# An antibody Fv against a polymerase nucleotidyl transferase domain

The surface covered by this antibody is a patch of helix, strand and loop, where acidic side chains lie beside leucines, a methionine and a tryptophan. It belongs to a polymerase nucleotidyl transferase domain-containing protein from the Terrabacteria group. None of these binders has been made or assayed; their structures and binding effects are all computed.

Target sequence: MIEEIRRFMRRVGVVHAIFFGSRQRGDNRPHSDLNLVLLDERFAGQKLGRLLPELQEAWKIDLHLELLPSSPEEFEEMQEWNTLAREAAESGLHIDIQEDTNEECDR

Starting Fv: VH: EVQLVESGAEVKKPGSSVKVSCMASGGSFSILSISWVRQAPGQGLEWMGGIALKFDTTNYAQKFQGRVTITADASTSTVYMELSSLRSEDTAVYYCARGGWNKGVKPGYDPINVWGQGTTVTVSS VL: QSALTQPASLSGSPGQSITISCSGSSSNIGYGNYVSWYQQHPGKAPKLIIYDVSKRPSGVSDRLSGSKSGTTASLTISGLQAEDEADYYCSSLDSNGNTVFGGGTKLTVL

Backbone model:
Amino acid sequence: MIEEIRRFMRRVGVVHAIFFGSRQRGDNRPHSDLNLVLLDERFAGQKLGRLLPELQEAWKIDLHLELLPSSPEEFEEMQEWNTLAREAAESGLHIDIQEDTNEECDR
Amino acid sequence: EVQLVESGAEVKKPGSSVKVSCMASGGSFSILSISWVRQAPGQGLEWMGGIALKFDTTNYAQKFQGRVTITADASTSTVYMELSSLRSEDTAVYYCARGGWNKGVKPGYDPINVWGQGTTVTVSS
Amino acid sequence: QSALTQPASLSGSPGQSITISCSGSSSNIGYGNYVSWYQQHPGKAPKLIIYDVSKRPSGVSDRLSGSKSGTTASLTISGLQAEDEADYYCSSLDSNGNTVFGGGTKLTVL
């Protein structure tokens, strides 16, 4: 699962993500969503409906992906009042990849 | 720190509409969730509806469904609540507030933690 | 009619403890841990004093505490002071995700 998330991150050009929720904890039901925060400055001020079509198309696994694309600054601000953002920040698995211009990208 | 400033008091006739504005400052507008809560004279608090800007979603209490519209203008960092077909029973203070609305998947949303100063709307003939 | 029932008024003397009840149902208070309490002084906007049943926002006195048992939530104020004289509202989410409020309790400190 983590390697599929890293491949997804490379396809969309995001180097910081947070995998969280029941599937990350391992207490999920088989049909549970995969919950993922994507952190990138380019998401600042963007509405979810504007971002999702391209991001969802890059997800190649037959699981429903629940995305929260956010800038790091907006995500920290959201944690002040949003319970899901706090759960992700406090209990989620932070996934970081190195920017790499070579053929490591699996598309 | 987010601050919410509402528009000034309104006096309206029955059958008309009112549109109250709520200007946000001190934070990122695009991630706000805003509720509208009213309080009639000598009465309790009543949730009317809310908007979650990041998710581009709205929800309205059933009592107000069809009469209330909540919208936002990012260029002015302002959320609006419009209540139509006004009656004398709509005389109240109208608050905008951060929080108090769930985006609709599961409850996990934090409570109302920042309040505007309130807008008095008086409906009389 | 409020979906959450509170006593209309309560009173206490300085230094005493009082408890304000908030009775709901399985469709709201019993649904989850989404209970909050608000304090409102005359002419002022409400202020959040308790969230998630028992948590206090920064700056709220530890004299205020919240709890829940079944479908009833409670706010306890210990060491009553004159500044505690206010209206108090409980709040929860219903099964549709809408915010609901109690009818409010006027607390008088005598």

Residues are numbered sequentially along each chain, not by an antibody convention. At the start, heavy-chain CDR-H1 lies against the target helix bearing Glu74, Glu77 and Met78. CDR-H2 meets the region around target Leu48 and Leu68, and CDR-H3 reaches target Trp81 and Thr83. Each trial makes one swap in the template, meaning the best design so far, and is judged against it.

## The helix leading to target Trp81

The first trial swaps heavy-chain Asp110 to Asn, and the predicted effect is positive. In CDR-H3, the aspartate rests against target Trp81 and hydrogen-bonds to Thr83. Asparagine keeps the tryptophan contact and bonds to the backbone of Thr83 instead. It is nearly the same size but is neutral and can donate a hydrogen bond, which may suit a position beside an indole ring and backbone carbonyls. Asn110 enters the template.

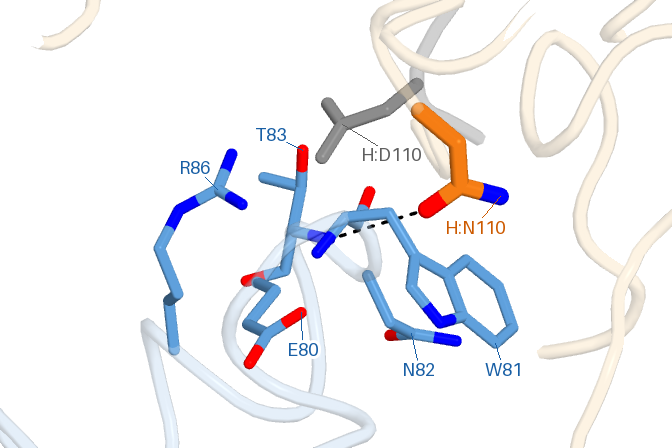
Heavy-chain Asp110 to Asn, with the old side chain in gray, the new one in orange and target Glu80, Trp81, Asn82, Thr83 and Arg86 in blue. Only one of the repeated predictions is pictured each time, with dashes for its possible hydrogen bonds; the discussion ignores those that don't recur across predictions.

Changing heavy-chain Ile31 to Met, in CDR-H1, gives a large predicted loss. Isoleucine nestles against target Glu74, Glu77 and Met78, whereas the methionine cannot be placed reliably. Both are hydrophobic, so the compact, branched shape of isoleucine may be what counts.

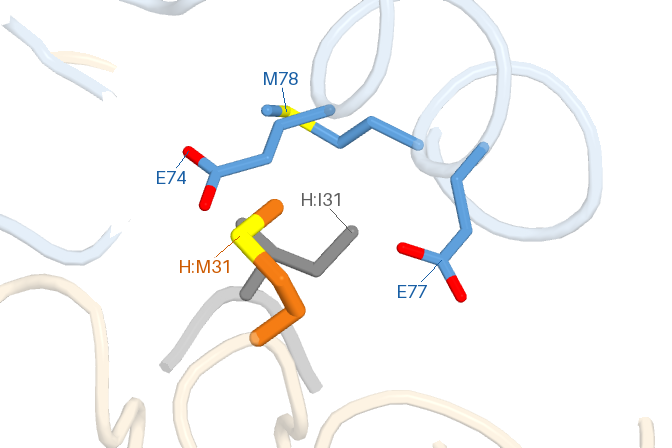
Heavy-chain Ile31 to Met beside target Glu74, Glu77 and Met78.

Heavy-chain Ser33 to Arg, in the same loop, is disfavored by the calculation. Either residue touches target Trp81, but with arginine present, heavy-chain Phe55 loses its contact with target Leu68. The much larger side chain perhaps disturbs the seating of neighboring CDR-H2, and the template keeps its serine.

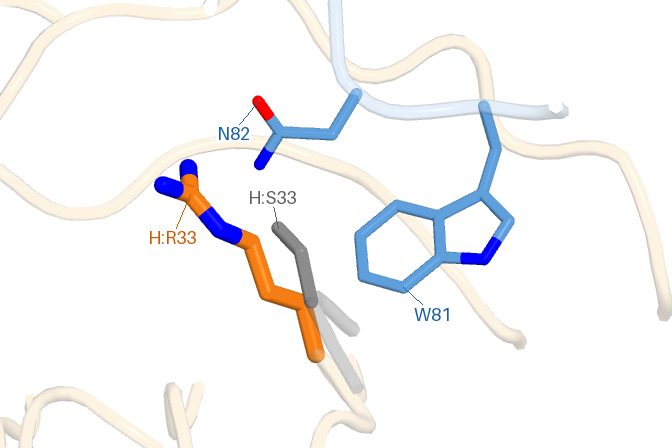
Heavy-chain Ser33 to Arg near target Trp81 and Asn82.

The swap of heavy-chain Asn110 to Gln is expected to reduce affinity. Glutamine still leans on target Trp81, but its hydrogen bonding goes to the backbone of Trp81 and Asn82 in place of Thr83. An extra methylene moves the amide and adds flexibility, a cost that the new bonds apparently do not repay.

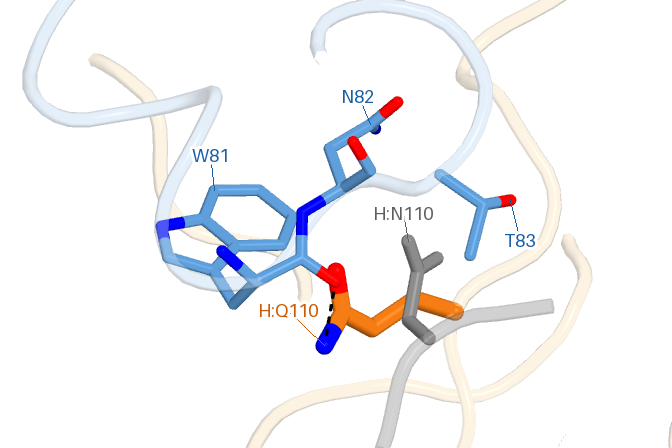
Heavy-chain Asn110 to Gln with target Trp81, Asn82 and Thr83.

Swapping heavy-chain Arg98 to Tyr, at the base of CDR-H3, yields a much poorer predicted binder. In the template, arginine lies against target Trp81 while forming a salt bridge with Glu80. Tyrosine preserves the packing but has no charge to offer the glutamate, and heavy-chain Asn110 also loses its packing against Trp81. Both losses plausibly contribute.

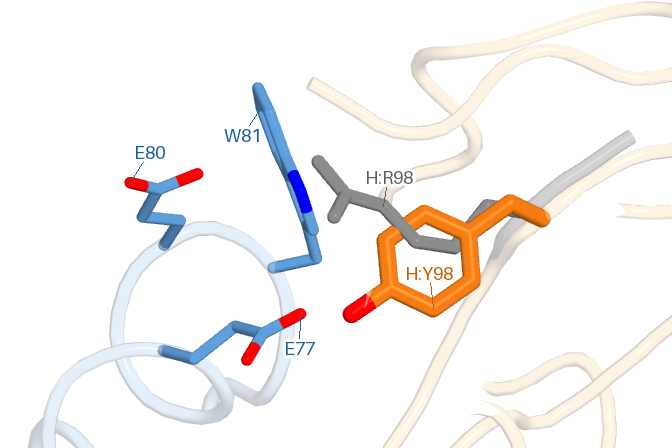
Heavy-chain Arg98 to Tyr alongside target Glu77, Glu80 and Trp81.

For heavy-chain Ile31 to Tyr, the predicted effect is strongly negative. The fit of isoleucine against target Glu74, Glu77 and Met78 gives way to an uncertain placement. A phenol ring may be too bulky for a position so close to the helix, although no dependable contacts are available to show this.

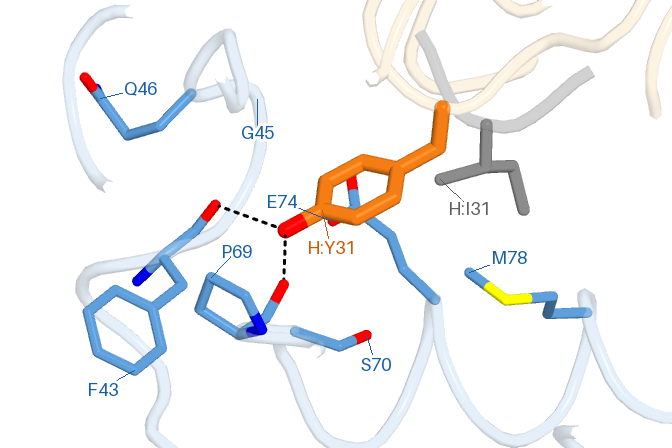
Heavy-chain Ile31 to Tyr among target Phe43, Gly45, Gln46, Pro69, Ser70, Glu74 and Met78.

## The flanks at target Lys47 and Thr83

In CDR-H2, heavy-chain Leu53 to Asp is heavily disfavored by the calculation. The leucine only grazes target Lys47, and the aspartate has no well-defined position, so direct contacts do not explain the result. Leucine may help support the binder's own loops. A nearby lysine is evidently not enough to make an acid useful here.

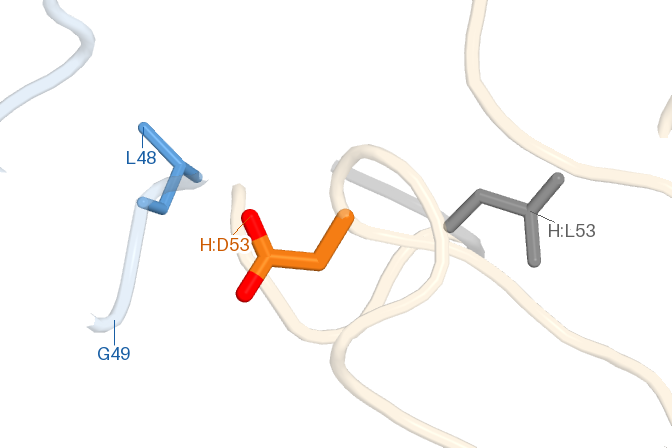
Heavy-chain Leu53 to Asp near target Leu48 and Gly49.

Heavy-chain Tyr109 to Asp, in CDR-H3, brings a predicted gain. Both residues hydrogen-bond to target Thr83 through their own backbone, and the differences appear elsewhere. Heavy-chain Pro111 now meets target Trp81, light-chain Asp52 hydrogen-bonds to target Thr83, and light-chain Lys55 forms a salt bridge with target Glu90. Removing the large ring may let CDR-H3 and the light chain settle closer to the target. Asp109 joins Asn110 in the template.

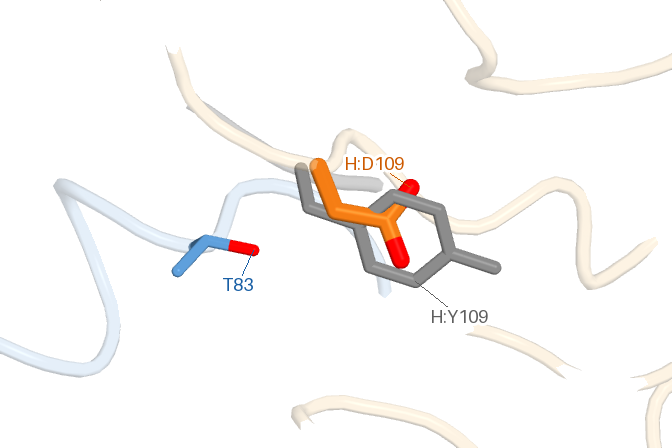
Heavy-chain Tyr109 to Asp beside target Thr83.

## The face from target Glu74 to Thr83

The trial of heavy-chain Ile31 to Lys ends in a steep predicted loss. Lysine could in principle pair with target Glu74 or Glu77, but the model finds no trustworthy arrangement to replace the packing of isoleucine against these residues and Met78. Taken with methionine and tyrosine, this suggests that the site selects for a compact nonpolar shape despite its acidic surroundings. Glutamates offer methylene groups for packing as well as charge.

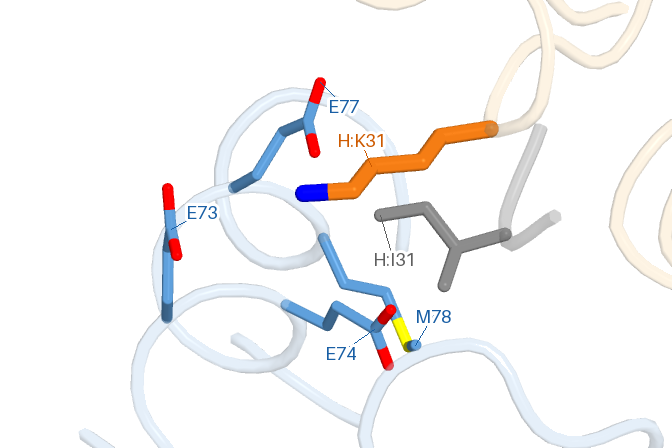
Heavy-chain Ile31 to Lys with target Glu73, Glu74, Glu77 and Met78.

With heavy-chain Pro111 to Phe, the predicted effect is about neutral. Both rings contact target Trp81 from CDR-H3, and the larger aromatic one brings no evident advantage. Proline stays in the template.

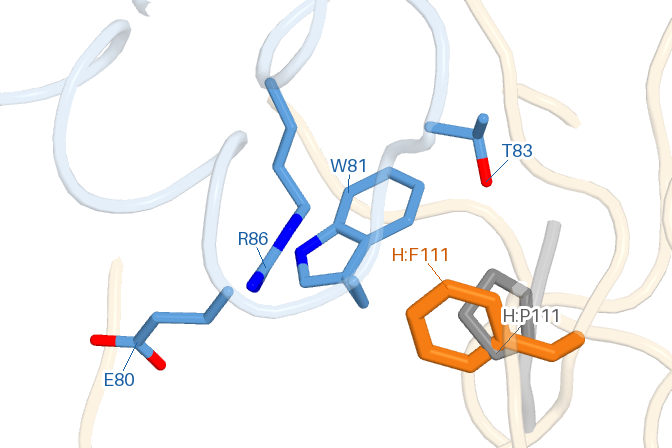
Heavy-chain Pro111 to Phe near target Glu80, Trp81, Thr83 and Arg86.

Heavy-chain Asn110 to Glu is expected to reduce affinity sharply. In the current template, asparagine only skims target Trp81, Asn82 and Thr83. Glutamate packs against Trp81, but heavy-chain Pro111 loses that same partner, and the backbone of heavy-chain Asp109 lets go of target Thr83. Farther off, heavy-chain Ser28 trades a hydrogen bond with target Glu74 for one with Glu77. Since aspartate and glutamine each fare worse than asparagine, glutamate probably combines their drawbacks of negative charge and extra length.

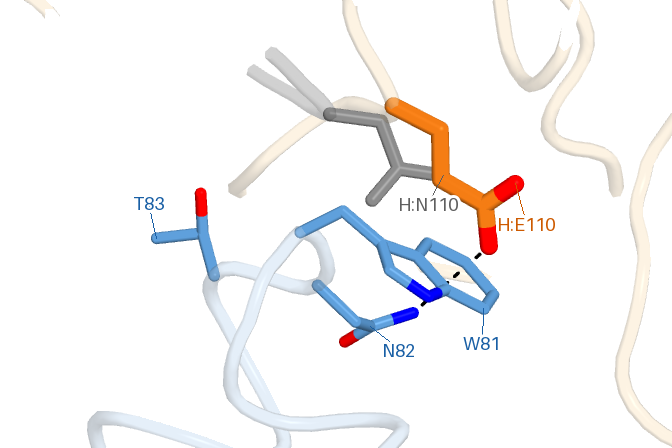
Heavy-chain Asn110 to Glu beside target Trp81, Asn82 and Thr83.

## The patch around target Leu48 and Leu68

The calculation strongly disfavors heavy-chain Lys54 to Thr. This CDR-H2 lysine runs along target Leu68 and hydrogen-bonds to the backbone of Gln46 and Pro69, while its own backbone bonds to that of target Leu48. Threonine retains the main-chain bond and touches Leu48, but gives up the rest, probably because it lacks the reach and the terminal ammonium group.

The disturbance also spreads. Heavy-chain Phe55 parts from target Leu48, heavy-chain Pro111 parts from target Trp81, and heavy-chain Arg98 loses its salt bridge to target Glu80, which now lies near the like charge of heavy-chain Glu1. The lysine may therefore help orient the whole Fv.

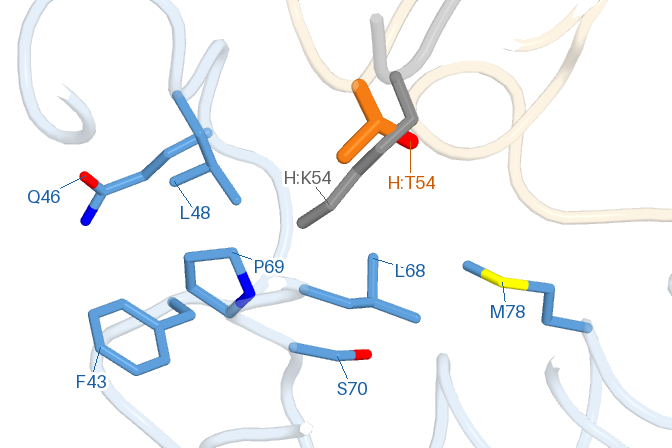
Heavy-chain Lys54 to Thr among target Phe43, Gln46, Leu48, Leu68, Pro69, Ser70 and Met78.

## The surroundings of target Trp81

Swapping heavy-chain Pro111 to Leu makes a better predicted binder. Leucine sits against target Trp81 as proline does, and the backbone hydrogen bond from heavy-chain Asp109 to target Thr83 is lost, so these contacts alone do not account for the gain. A branched aliphatic side chain may fit the indole better than either proline or phenylalanine. Leu111 is carried into the template.

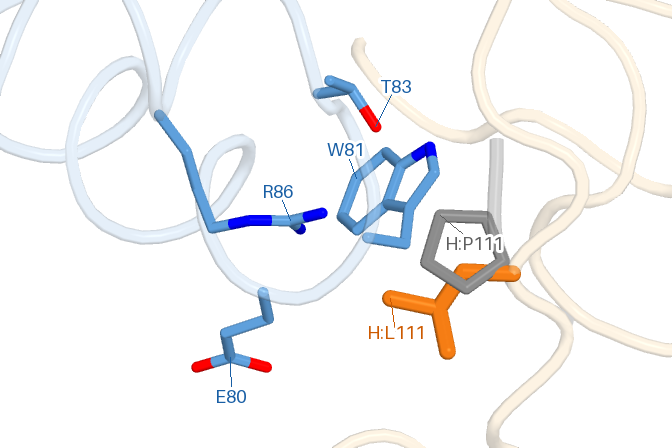
Heavy-chain Pro111 to Leu with target Glu80, Trp81, Thr83 and Arg86.

Heavy-chain Leu32 to Glu, in CDR-H1, has a large negative predicted effect. Leucine makes only glancing contact with target Trp81, whereas glutamate brings a negative charge close to target Glu77. Heavy-chain Ser28 again shifts a hydrogen bond from target Glu74 to Glu77. Charge repulsion is a likely cause, and the leucine stays.

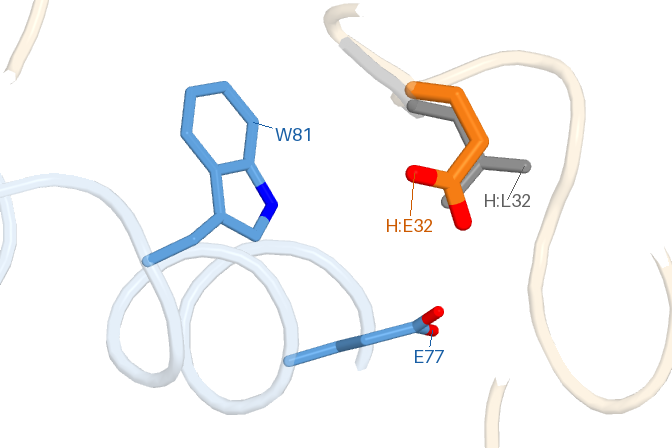
Heavy-chain Leu32 to Glu beside target Glu77 and Trp81.

## The interface as a whole

The best design carries the heavy-chain swaps Tyr109 to Asp, Asp110 to Asn and Pro111 to Leu. It is a far better predicted binder than the starting Fv, and its interface is modelled with moderate confidence.

Final Fv: VH: EVQLVESGAEVKKPGSSVKVSCMASGGSFSILSISWVRQAPGQGLEWMGGIALKFDTTNYAQKFQGRVTITADASTSTVYMELSSLRSEDTAVYYCARGGWNKGVKPGDNLINVWGQGTTVTVSS VL: QSALTQPASLSGSPGQSITISCSGSSSNIGYGNYVSWYQQHPGKAPKLIIYDVSKRPSGVSDRLSGSKSGTTASLTISGLQAEDEADYYCSSLDSNGNTVFGGGTKLTVL

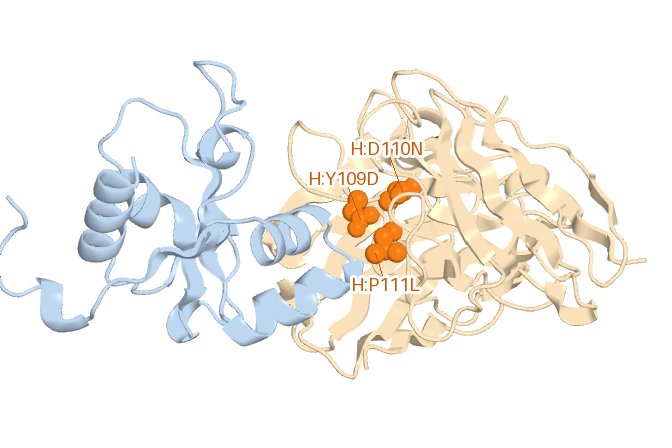
The whole final complex, with the target in pale blue, the binder in pale orange and the side chains that differ from the start as orange spheres.

The predictions favor a binder that surrounds target Trp81, here with heavy-chain Ile31, Ser33, Arg98 and Leu111. Among the residues tried, they prefer branched aliphatic side chains at heavy-chain positions 31 and 111, a small one at 33, and at 98 a cation that reaches target Glu80. A short neutral amide suits heavy-chain position 110, and aspartate is preferred over tyrosine at 109. In the final model, that aspartate hydrogen-bonds to target Thr83 and, like light-chain Asp52, pairs with target Arg86.

Across the interface, the predictions favor a long hydrogen-bond donor, lysine, at heavy-chain position 54. Other contacts there are modelled but not probed by a swap: heavy-chain Phe55 covers target Leu48 and Leu68, heavy-chain Asp56 pairs with target Lys47, and heavy-chain Ser28 and Ser30 hydrogen-bond to target Glu74.

The heavy-chain changes that the predictions disfavor are longer or bulkier side chains at 31, 33 and 110, acids at 32, 53 and 110, and loss of the basic residues at 54 and 98.